Interviewer: The target is large ribosomal subunit protein bL17: MQHARKKFRVGRTSSHNRCMLANMLKSLIHYERIETTLPKAKELRRHADKMITLAKKNSLAARRIAIGRLMVRYNKLTSKEARQAKGGDTSVYNVDRLVVNKLFDELGNRFVERKGGYTRILKLQNRIGDNAQKCIIEFLAS

The starting minibinder is: SEEFEEILEIAKDFFEDMAKYLTPEYQEPYNQLFEEYVELLKEAAAKLEALPEEDEDEIEAKAMEYLSKIEEKFDKVYEEQEEEEQQ

Co-folded model of the target and the binder:
């Protein structure tokens, strides 16, 4: 076990932490289900609920704010690249564009009748005394 | 409108959440950038309400250009803090 000197722990920079949450949100939107720890799942739920709220409004401002929070690059992606995966091969690594389209075109419409609470958290079996509680966070079906 | 105000409240919440990774020294310039960002969003929304739909694409493109420049400045604030932490 170890007791690190804080001066050489560079991997916990402010940029790293900011990107990690954005990446987790993109994964949650893309796969609708991810495994994480309970504290992170609670933080993700708050952000994911607000993402759905933006998607339901579907205005330019809502899209821009969501894109900014997700730290999407190339927000002027061509629709051709998104369409080519529709035919059966989605292994193209183009998650940013898929996430934005899914958020606004699918998830926003899925929850039009619901006023909040768009995700749920399912606790998983955990190792005793080790780590934060493991869980799954996922979007509801409707 | 009420819908736009709710969007701005969400933007503020996201901004505050992201800014918490900054020390107070870097939070001040970050807050100033957010104020500018909000004003641009308000200005774009007002212009979209006031103008014919044909002009909407031009207004949106100009707003996105300015917003993107501010977004780059948000990233620069984080980069400056990281440079100081690493010396």
């Amino acid at each position: 076990m170890q007791h690190a000197r804080k001066k050489f722990r560079v991997g916990r920079t402010s940029s790293h932490n900011r990107c990690m949450l954005a990446n987790m949100l993109k994964s949650l939107i893309h796969y609708e289900r991810i495994e994480t720890t309970l504290p992170k799942a609670k933080e993700l739920r708050r952000h994911a609920d607000k993402m759905i709220t933006l998607a339901k409004k579907n205005s330019l401002a809502a899209r821009r704010i969501a894109i900014g929070r997700l730290m999407v690059r190339y927000n002027k992606l061509t629709s051709k690249e998104a369409r080519q995966a529709k035919g059966g091969d989605t292994s193209v690594y183009n998650v940013d564009r898929l996430v934005v389209n899914k958020l606004f075109d699918e998830l926003g419409n899925r929850f039009v009748e619901r006023k909040g609470g768009y995700t749920r958290i399912l606790k998983l079996q955990n190792r005793i005394g080790d780590n934060a509680q493991k869980c799954i966070i996922e979007f509801l079906a409707s | 409108s009420e819908e736009f105000e709710e969007i701005l409240e969400i933007a503020k919440d996201f901004f505050e959440d992201m800014a918490k990774y900054l020390t107070p020294e870097y939070q001040e310039p970050y807050n100033q950038l957010f104020e500018e960002y909000v004003e641009l969003l308000k200005e774009a929304a007002a212009k979209l309400e006031a103008l014919p739909e044909e002009d909407e694409d031009e207004i949106e493109a100009k707003a996105m250009e300015y917003l993107s420049k501010i977004e780059e400045k948000f990233d620069k604030v984080y980069e400056e803090q990281e440079e100081e932490e690493q010396q």

Designer: All structures here are modelled, and every effect on binding is a prediction, not a measurement.

Interviewer: Does p.Glu3Ala + p.Phe14Pro in the binder improve, impair or maintain binding?

Designer: It likely impairs it severely, and no reliable bound arrangement emerges. Glu3 originally rests against target Lys57, and Phe14 nestles among target His47, Lys50, Met51, Ile65 and Arg69. Proline removes that ring and probably distorts the first helix.

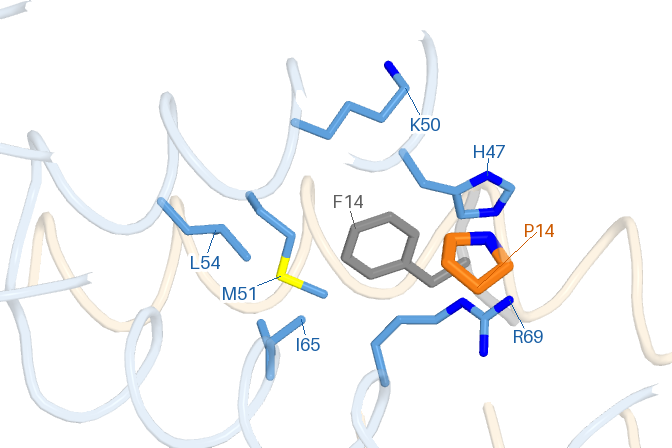
The p.Phe14Pro swap overlaid on the parent pose, with the old side chain gray, the new orange, and target residues including His47 and Met51 blue. Throughout, dashed lines are the polar contacts of just the one model drawn; the description keeps to bonds found in a majority of the models.

Interviewer: How does p.Ser68Asp + p.Glu82Asp affect the thermodynamic favourability of binding?

Designer: It is predicted to go up, making this the parent sequence. In the third helix, Asp68 turns a hydrogen bond with target Arg64 into a salt bridge. The shorter Asp82 gives up a hydrogen bond to target Thr13 but bonds to the backbone and side chains of Ser14 and Ser15. Either swap could explain the gain.

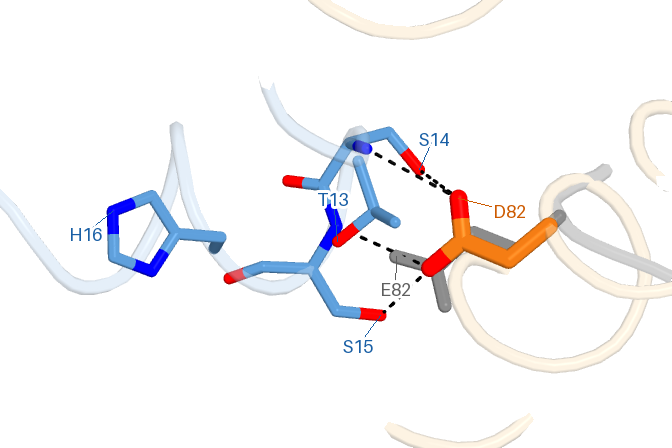
The p.Glu82Asp swap beside target Thr13, Ser14 and Ser15.

Interviewer: What's the likely effect of p.Ile10Thr + p.Tyr37Glu?

Designer: Likely a large loss in binding, with no dependable complex. Ile10 lies against target Lys50, Thr53 and Leu54, while Tyr37, in the second helix, touches target Ile65 and hydrogen-bonds to the Arg64 backbone. More polar replacements may undermine this packing.

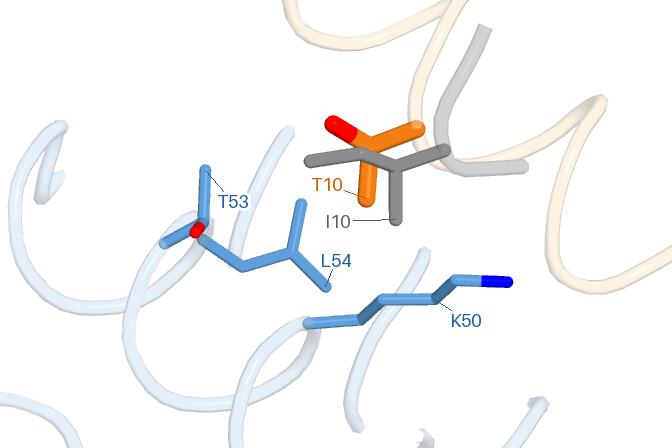
The p.Ile10Thr swap near target Lys50, Thr53 and Leu54.

Interviewer: Estimate whether p.Phe14Leu + p.Tyr21Leu improves, impairs or maintains binding.

Designer: It likely impairs it. Both leucines keep some of the first helix's contacts, but position 14 loses target His47 and Ile65, and position 21 loses target Ser14. The broader aromatic rings seem to cover these surfaces better.

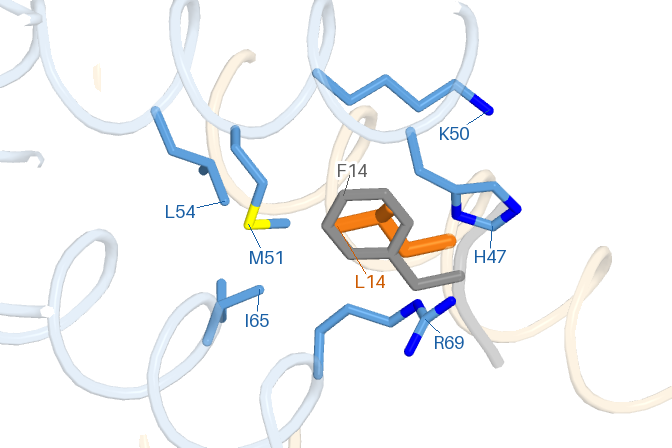
The p.Phe14Leu swap among target His47, Met51, Ile65 and Arg69.

Interviewer: What happens to the favourability of binding with p.Asp68Phe + p.Glu85Ile?

Designer: It is expected to go down. Phe68 leans on target Ile67, giving up the salt bridge to Arg64, which looks like a poor trade. Neither residue at binder position 85 makes lasting contact with the target.

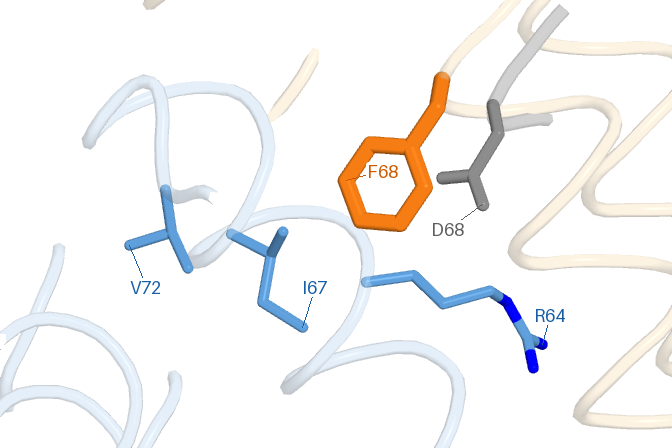
The p.Asp68Phe swap near target Arg64 and Ile67.

Interviewer: What would you expect from p.Leu41Ile + p.Tyr78Ser?

Designer: Likely a major loss in binding, with the binder's placement uncertain. Leu41 meets target Ala61, Arg64 and Ile65, and Tyr78 covers target Ser14 and Arg18. Isoleucine branches differently, and serine is probably too small to replace the ring.

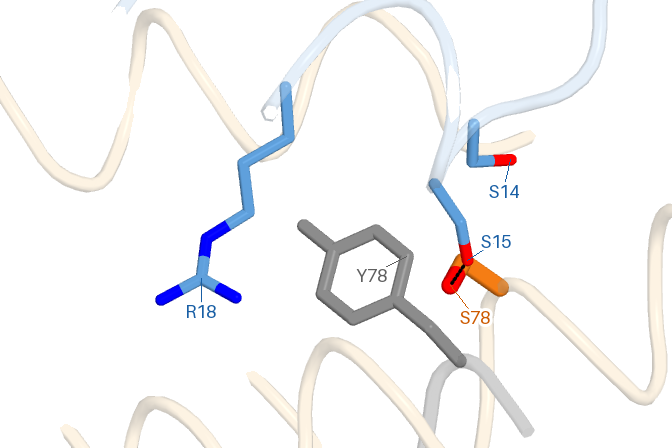
The p.Tyr78Ser swap beside target Ser14, Ser15 and Arg18.

Interviewer: Does p.Ala11Gln + p.Leu67Glu improve, impair or maintain binding?

Designer: It likely impairs it greatly, leaving no trustworthy model of the complex. Glutamine may be too bulky where Ala11 meets target Ile65. Glutamate also puts a charge where Leu67 rests against target Arg64, though the two effects cannot be separated.

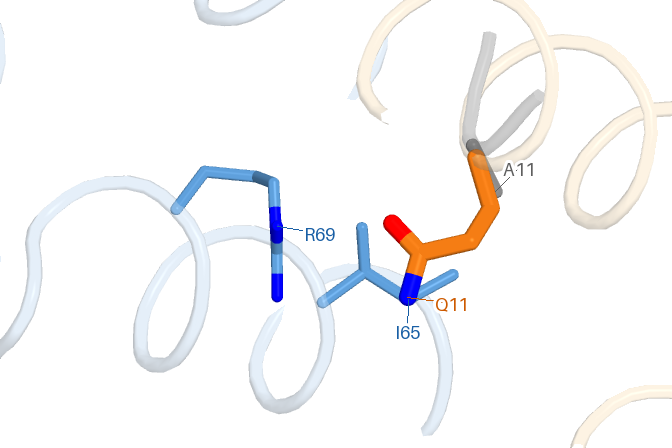
The p.Ala11Gln swap near target Ile65 and Arg69.

Interviewer: How is the favourability of binding affected by p.Phe4Leu + p.Phe74Met?

Designer: It goes up in the prediction, and both swaps join the parent sequence. Leu4 only grazes target Ala61, where phenylalanine made fuller contact, and Met74 loses a faint touch on target Arg18. These contacts don't explain the gain.

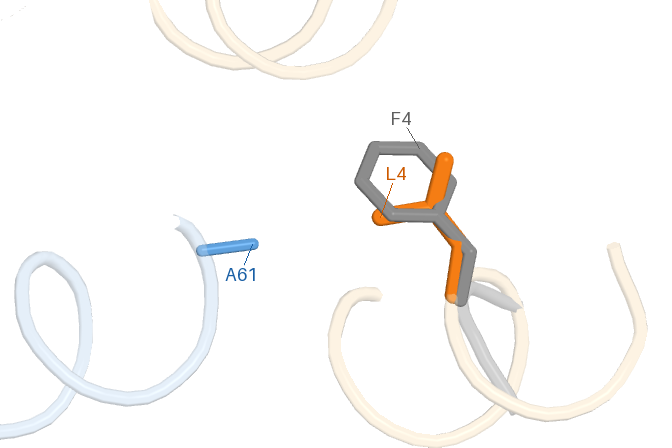
The p.Phe4Leu swap beside target Ala61.

Interviewer: What's the likely effect of p.Glu6Arg + p.Lys20Asn + p.Leu22Gly?

Designer: Likely a steep loss in binding, with no credible docking. Glu6 and Lys20 form salt bridges with target Lys57 and Glu43, respectively, and the swaps reverse one charge and erase the other. Leu22 has no stable target contact, but glycine could loosen its loop.

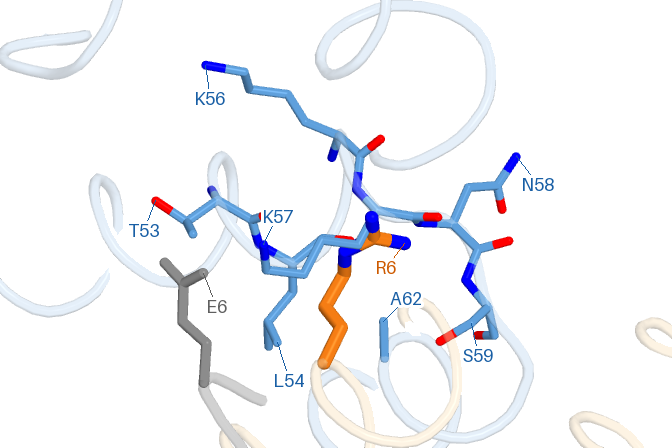
The p.Glu6Arg swap overlaid on the parent pose near target Lys57.

Interviewer: Would p.Glu71Arg + p.Tyr78Gln improve, impair or maintain binding?

Designer: It likely impairs it sharply, and the binding geometry is unclear. Arginine could repel target Arg64, the salt-bridge partner of Glu71, while glutamine removes the ring lying against target Ser14 and Arg18.

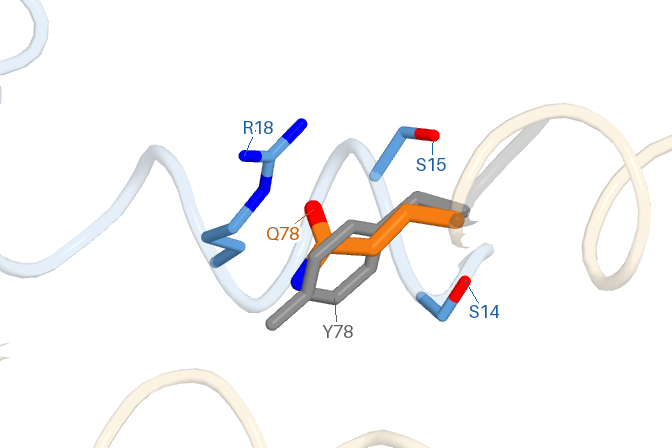
The p.Tyr78Gln swap overlaid on the parent pose near target Ser14 and Arg18.

Interviewer: How does p.Lys20Gln + p.Asp82Leu change the favourability of binding?

Designer: It is predicted to fall a long way. Gln20 loses the salt bridge to target Glu43. Leu82 touches target Ser14, but its hydrocarbon side chain cannot accept the hydrogen bonds that aspartate takes from Ser14 and Ser15.

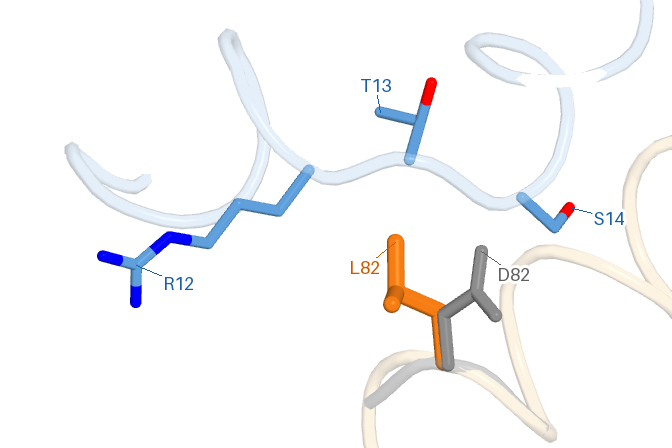
The p.Asp82Leu swap near target Thr13 and Ser14, with the parent overlaid on the new pose.

Interviewer: What is p.Glu3Trp + p.Asp68Trp + p.Asp82Trp likely to do?

Designer: A large loss in binding is likely, and no convincing complex appears. Bulky rings replace acids that touch target Lys57, pair with Arg64 and hydrogen-bond to Ser14 and Ser15. Both crowding and lost polar contacts could contribute.

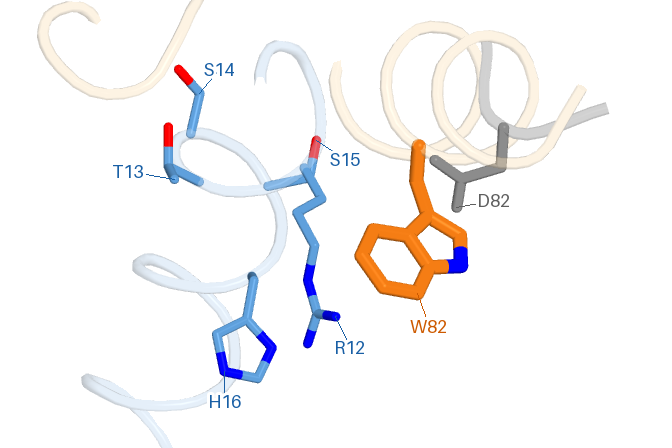
The p.Asp82Trp swap beside target Thr13, Ser14 and Ser15.

Interviewer: Estimate whether p.Leu22Glu + p.Ala63Lys improves, impairs or maintains binding.

Designer: It likely impairs it badly, and the binder cannot be placed reliably. Direct contacts explain little, since Leu22 has no consistent partner and Ala63 only brushes target Leu60. The new charges might disturb the binder's own fold.

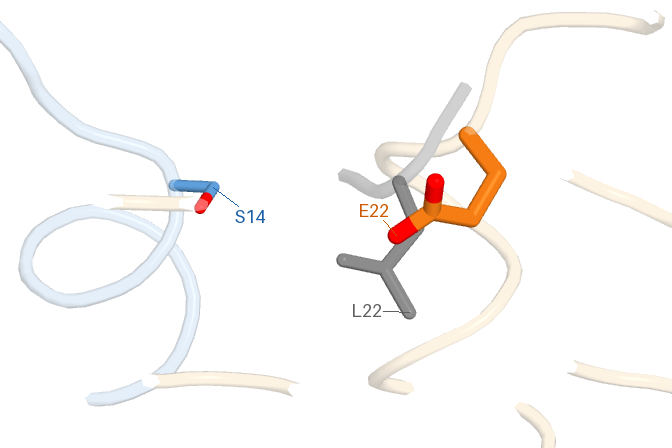
The p.Leu22Glu swap overlaid on the parent pose, with target Ser14.

Interviewer: How is thermodynamic favourability affected by p.Ile7Tyr + p.Ile10Ala + p.Tyr78Glu?

Designer: It is computed to drop steeply, with no well-defined complex. Ile7 fits among target Leu54, Lys57, Ala61 and Ala62, where tyrosine may be too large. Ala10 probably leaves a gap over target Leu54, and Glu78 lacks the ring that covers target Arg18.

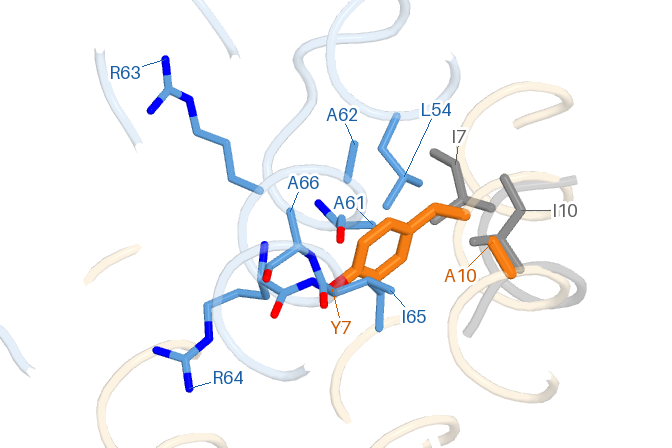
The p.Ile7Tyr + p.Ile10Ala swaps overlaid on the parent pose near target Leu54, Ala61 and Ala62.

Interviewer: What's the likely effect of p.Tyr37Gln + p.Leu67Gln + p.Glu71His?

Designer: Likely a gain in binding, so this variant becomes the parent sequence. Gln67 keeps leucine's contact with target Arg64 and adds hydrogen bonds to its backbone and side chain. His71 gives up a salt bridge to that arginine and skims target Gly68 and Arg73, while Gln37 sheds marginal contacts. The new hydrogen bonds may outweigh the losses, but no variant isolates them.

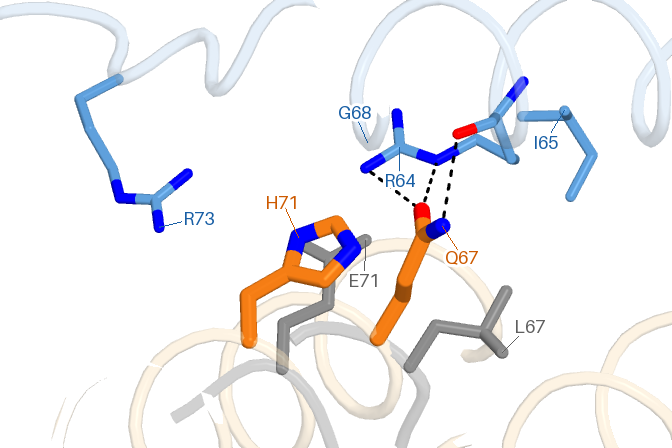
The p.Leu67Gln + p.Glu71His swaps near target Arg64, Gly68 and Arg73.

Interviewer: Does p.Met18Tyr + p.Tyr21Leu + p.Asp82Glu improve, impair or maintain binding?

Designer: It likely impairs it heavily. Tyr18 adds hydrogen bonds to target Arg69 but loses Met71. Leu21 lets go of target Ser14 and Asn17, and Glu82 scarcely reaches target Ser15. Binder Lys20 also loses its salt bridge, so the new bonds apparently cannot compensate.

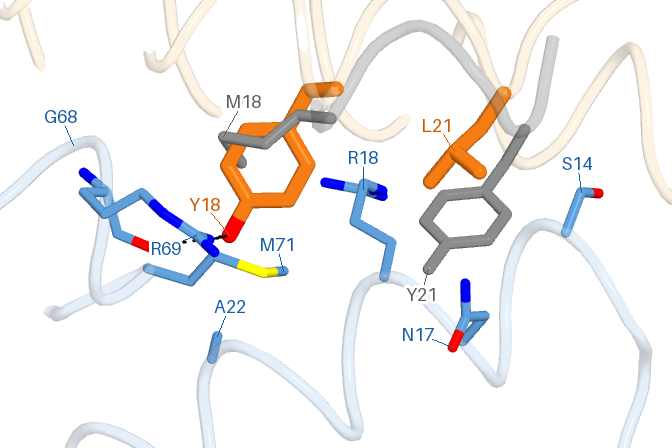
The p.Met18Tyr + p.Tyr21Leu swaps among target Ser14, Asn17, Arg18 and Arg69.

Interviewer: What does p.Tyr21Leu + p.Gln81Tyr do to the favourability of binding?

Designer: It is predicted to go far down. Leu21 trades packing against target Ser14, Asn17 and Arg18 for a backbone hydrogen bond to Ser14, which binder Tyr81 now touches more fully. The binder shifts, and its Met18, Lys20 and Asp82 lose contacts. Every variant with Leu21 fares worse, though always alongside other swaps.

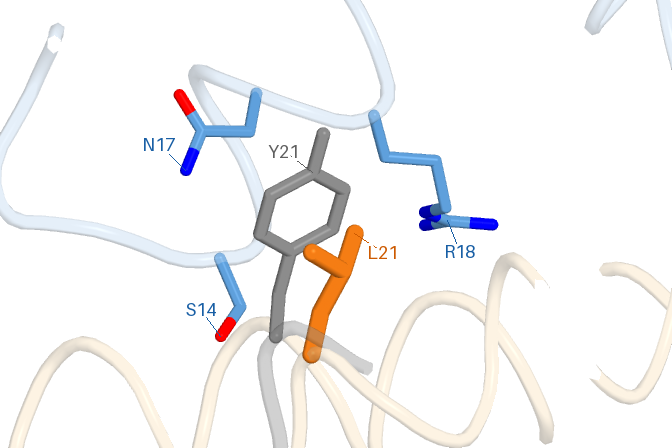
The p.Tyr21Leu swap beside target Ser14, Asn17 and Arg18.

Interviewer: What would you expect from p.Ile10Leu + p.Gln81Ser?

Designer: Likely a large loss in binding. Ser81, like glutamine, hardly meets target Ser14. Leu10 keeps target Thr53 and Leu54 but loses Lys50, and binder Asp13 loses its salt bridge to target Arg46. Isoleucine's shape may help seat the first helix.

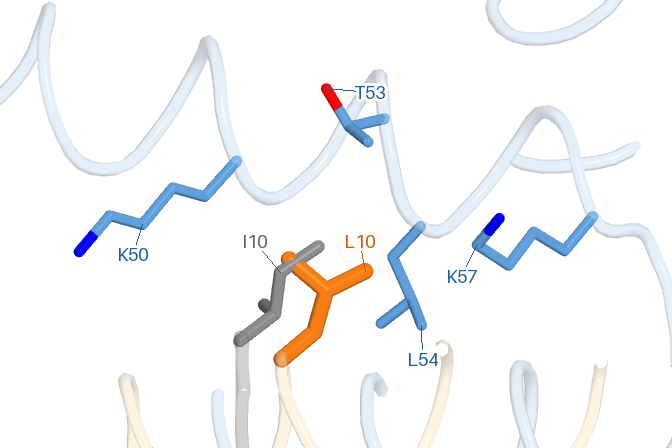
The p.Ile10Leu swap near target Lys50, Thr53 and Leu54.

Interviewer: Would p.His71Trp + p.Tyr78Lys improve, impair or maintain binding?

Designer: It likely impairs it severely. Trp71 makes fuller contact with target Gly68, but Lys78 replaces aromatic packing against target Ser14, Ser15 and Arg18 with a positive charge near that arginine, which probably repels it.

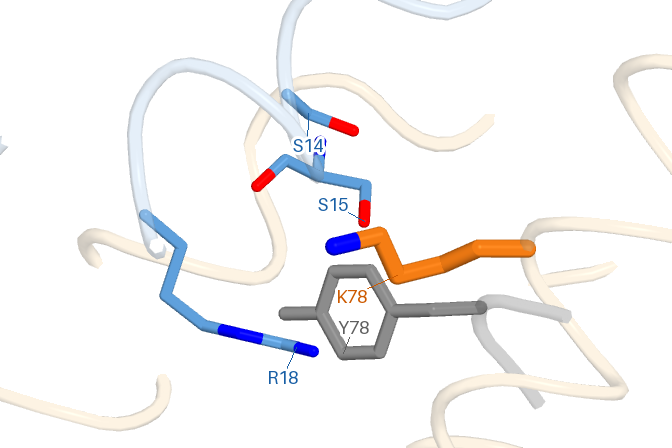
The p.Tyr78Lys swap beside target Ser14, Ser15 and Arg18.

Interviewer: Which design comes out best overall?

Designer: The one carrying p.Phe4Leu + p.Tyr37Gln + p.Leu67Gln + p.Ser68Asp + p.Glu71His + p.Phe74Met + p.Glu82Asp, predicted to bind far better than the start: SEELEEILEIAKDFFEDMAKYLTPEYQEPYNQLFEEQVELLKEAAAKLEALPEEDEDEIEAKAMEYQDKIHEKMDKVYEEQDEEEQQ

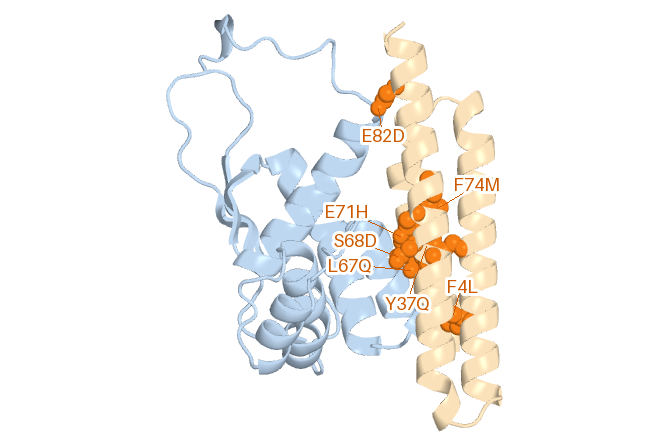
The final complex, with the target pale blue, the binder pale orange and side chains that differ from the start as orange spheres.

Interviewer: What does this target want from a binder?

Designer: The predictions favour closely fitted hydrophobic side chains bordered by acids. In the binder's first helix, that means branched Ile7 and Ile10, small Ala11 and aromatic Phe14 over the target surface around Leu54 and Ile65. Binder Met18, Tyr21 and Tyr78 gather around target Arg18.

Around these, binder Glu6, Asp13, Asp17, Asp68 and Asp75 pair with the target's lysines and arginines, while binder Lys20 meets target Glu43. The favoured design also offers a neutral hydrogen-bonding partner, Gln67, to target Arg64, and a short acid, Asp82, to target Ser14 and Ser15.

Because the swaps come in groups, individual roles remain inferences. Still, the predictions argue against removing the rings at binder positions 14, 21 and 78, reshaping Ile10, replacing Asp68 or Asp82 with hydrophobic bulk, disturbing Leu22 in the loop, or placing positive charges beside the target's own.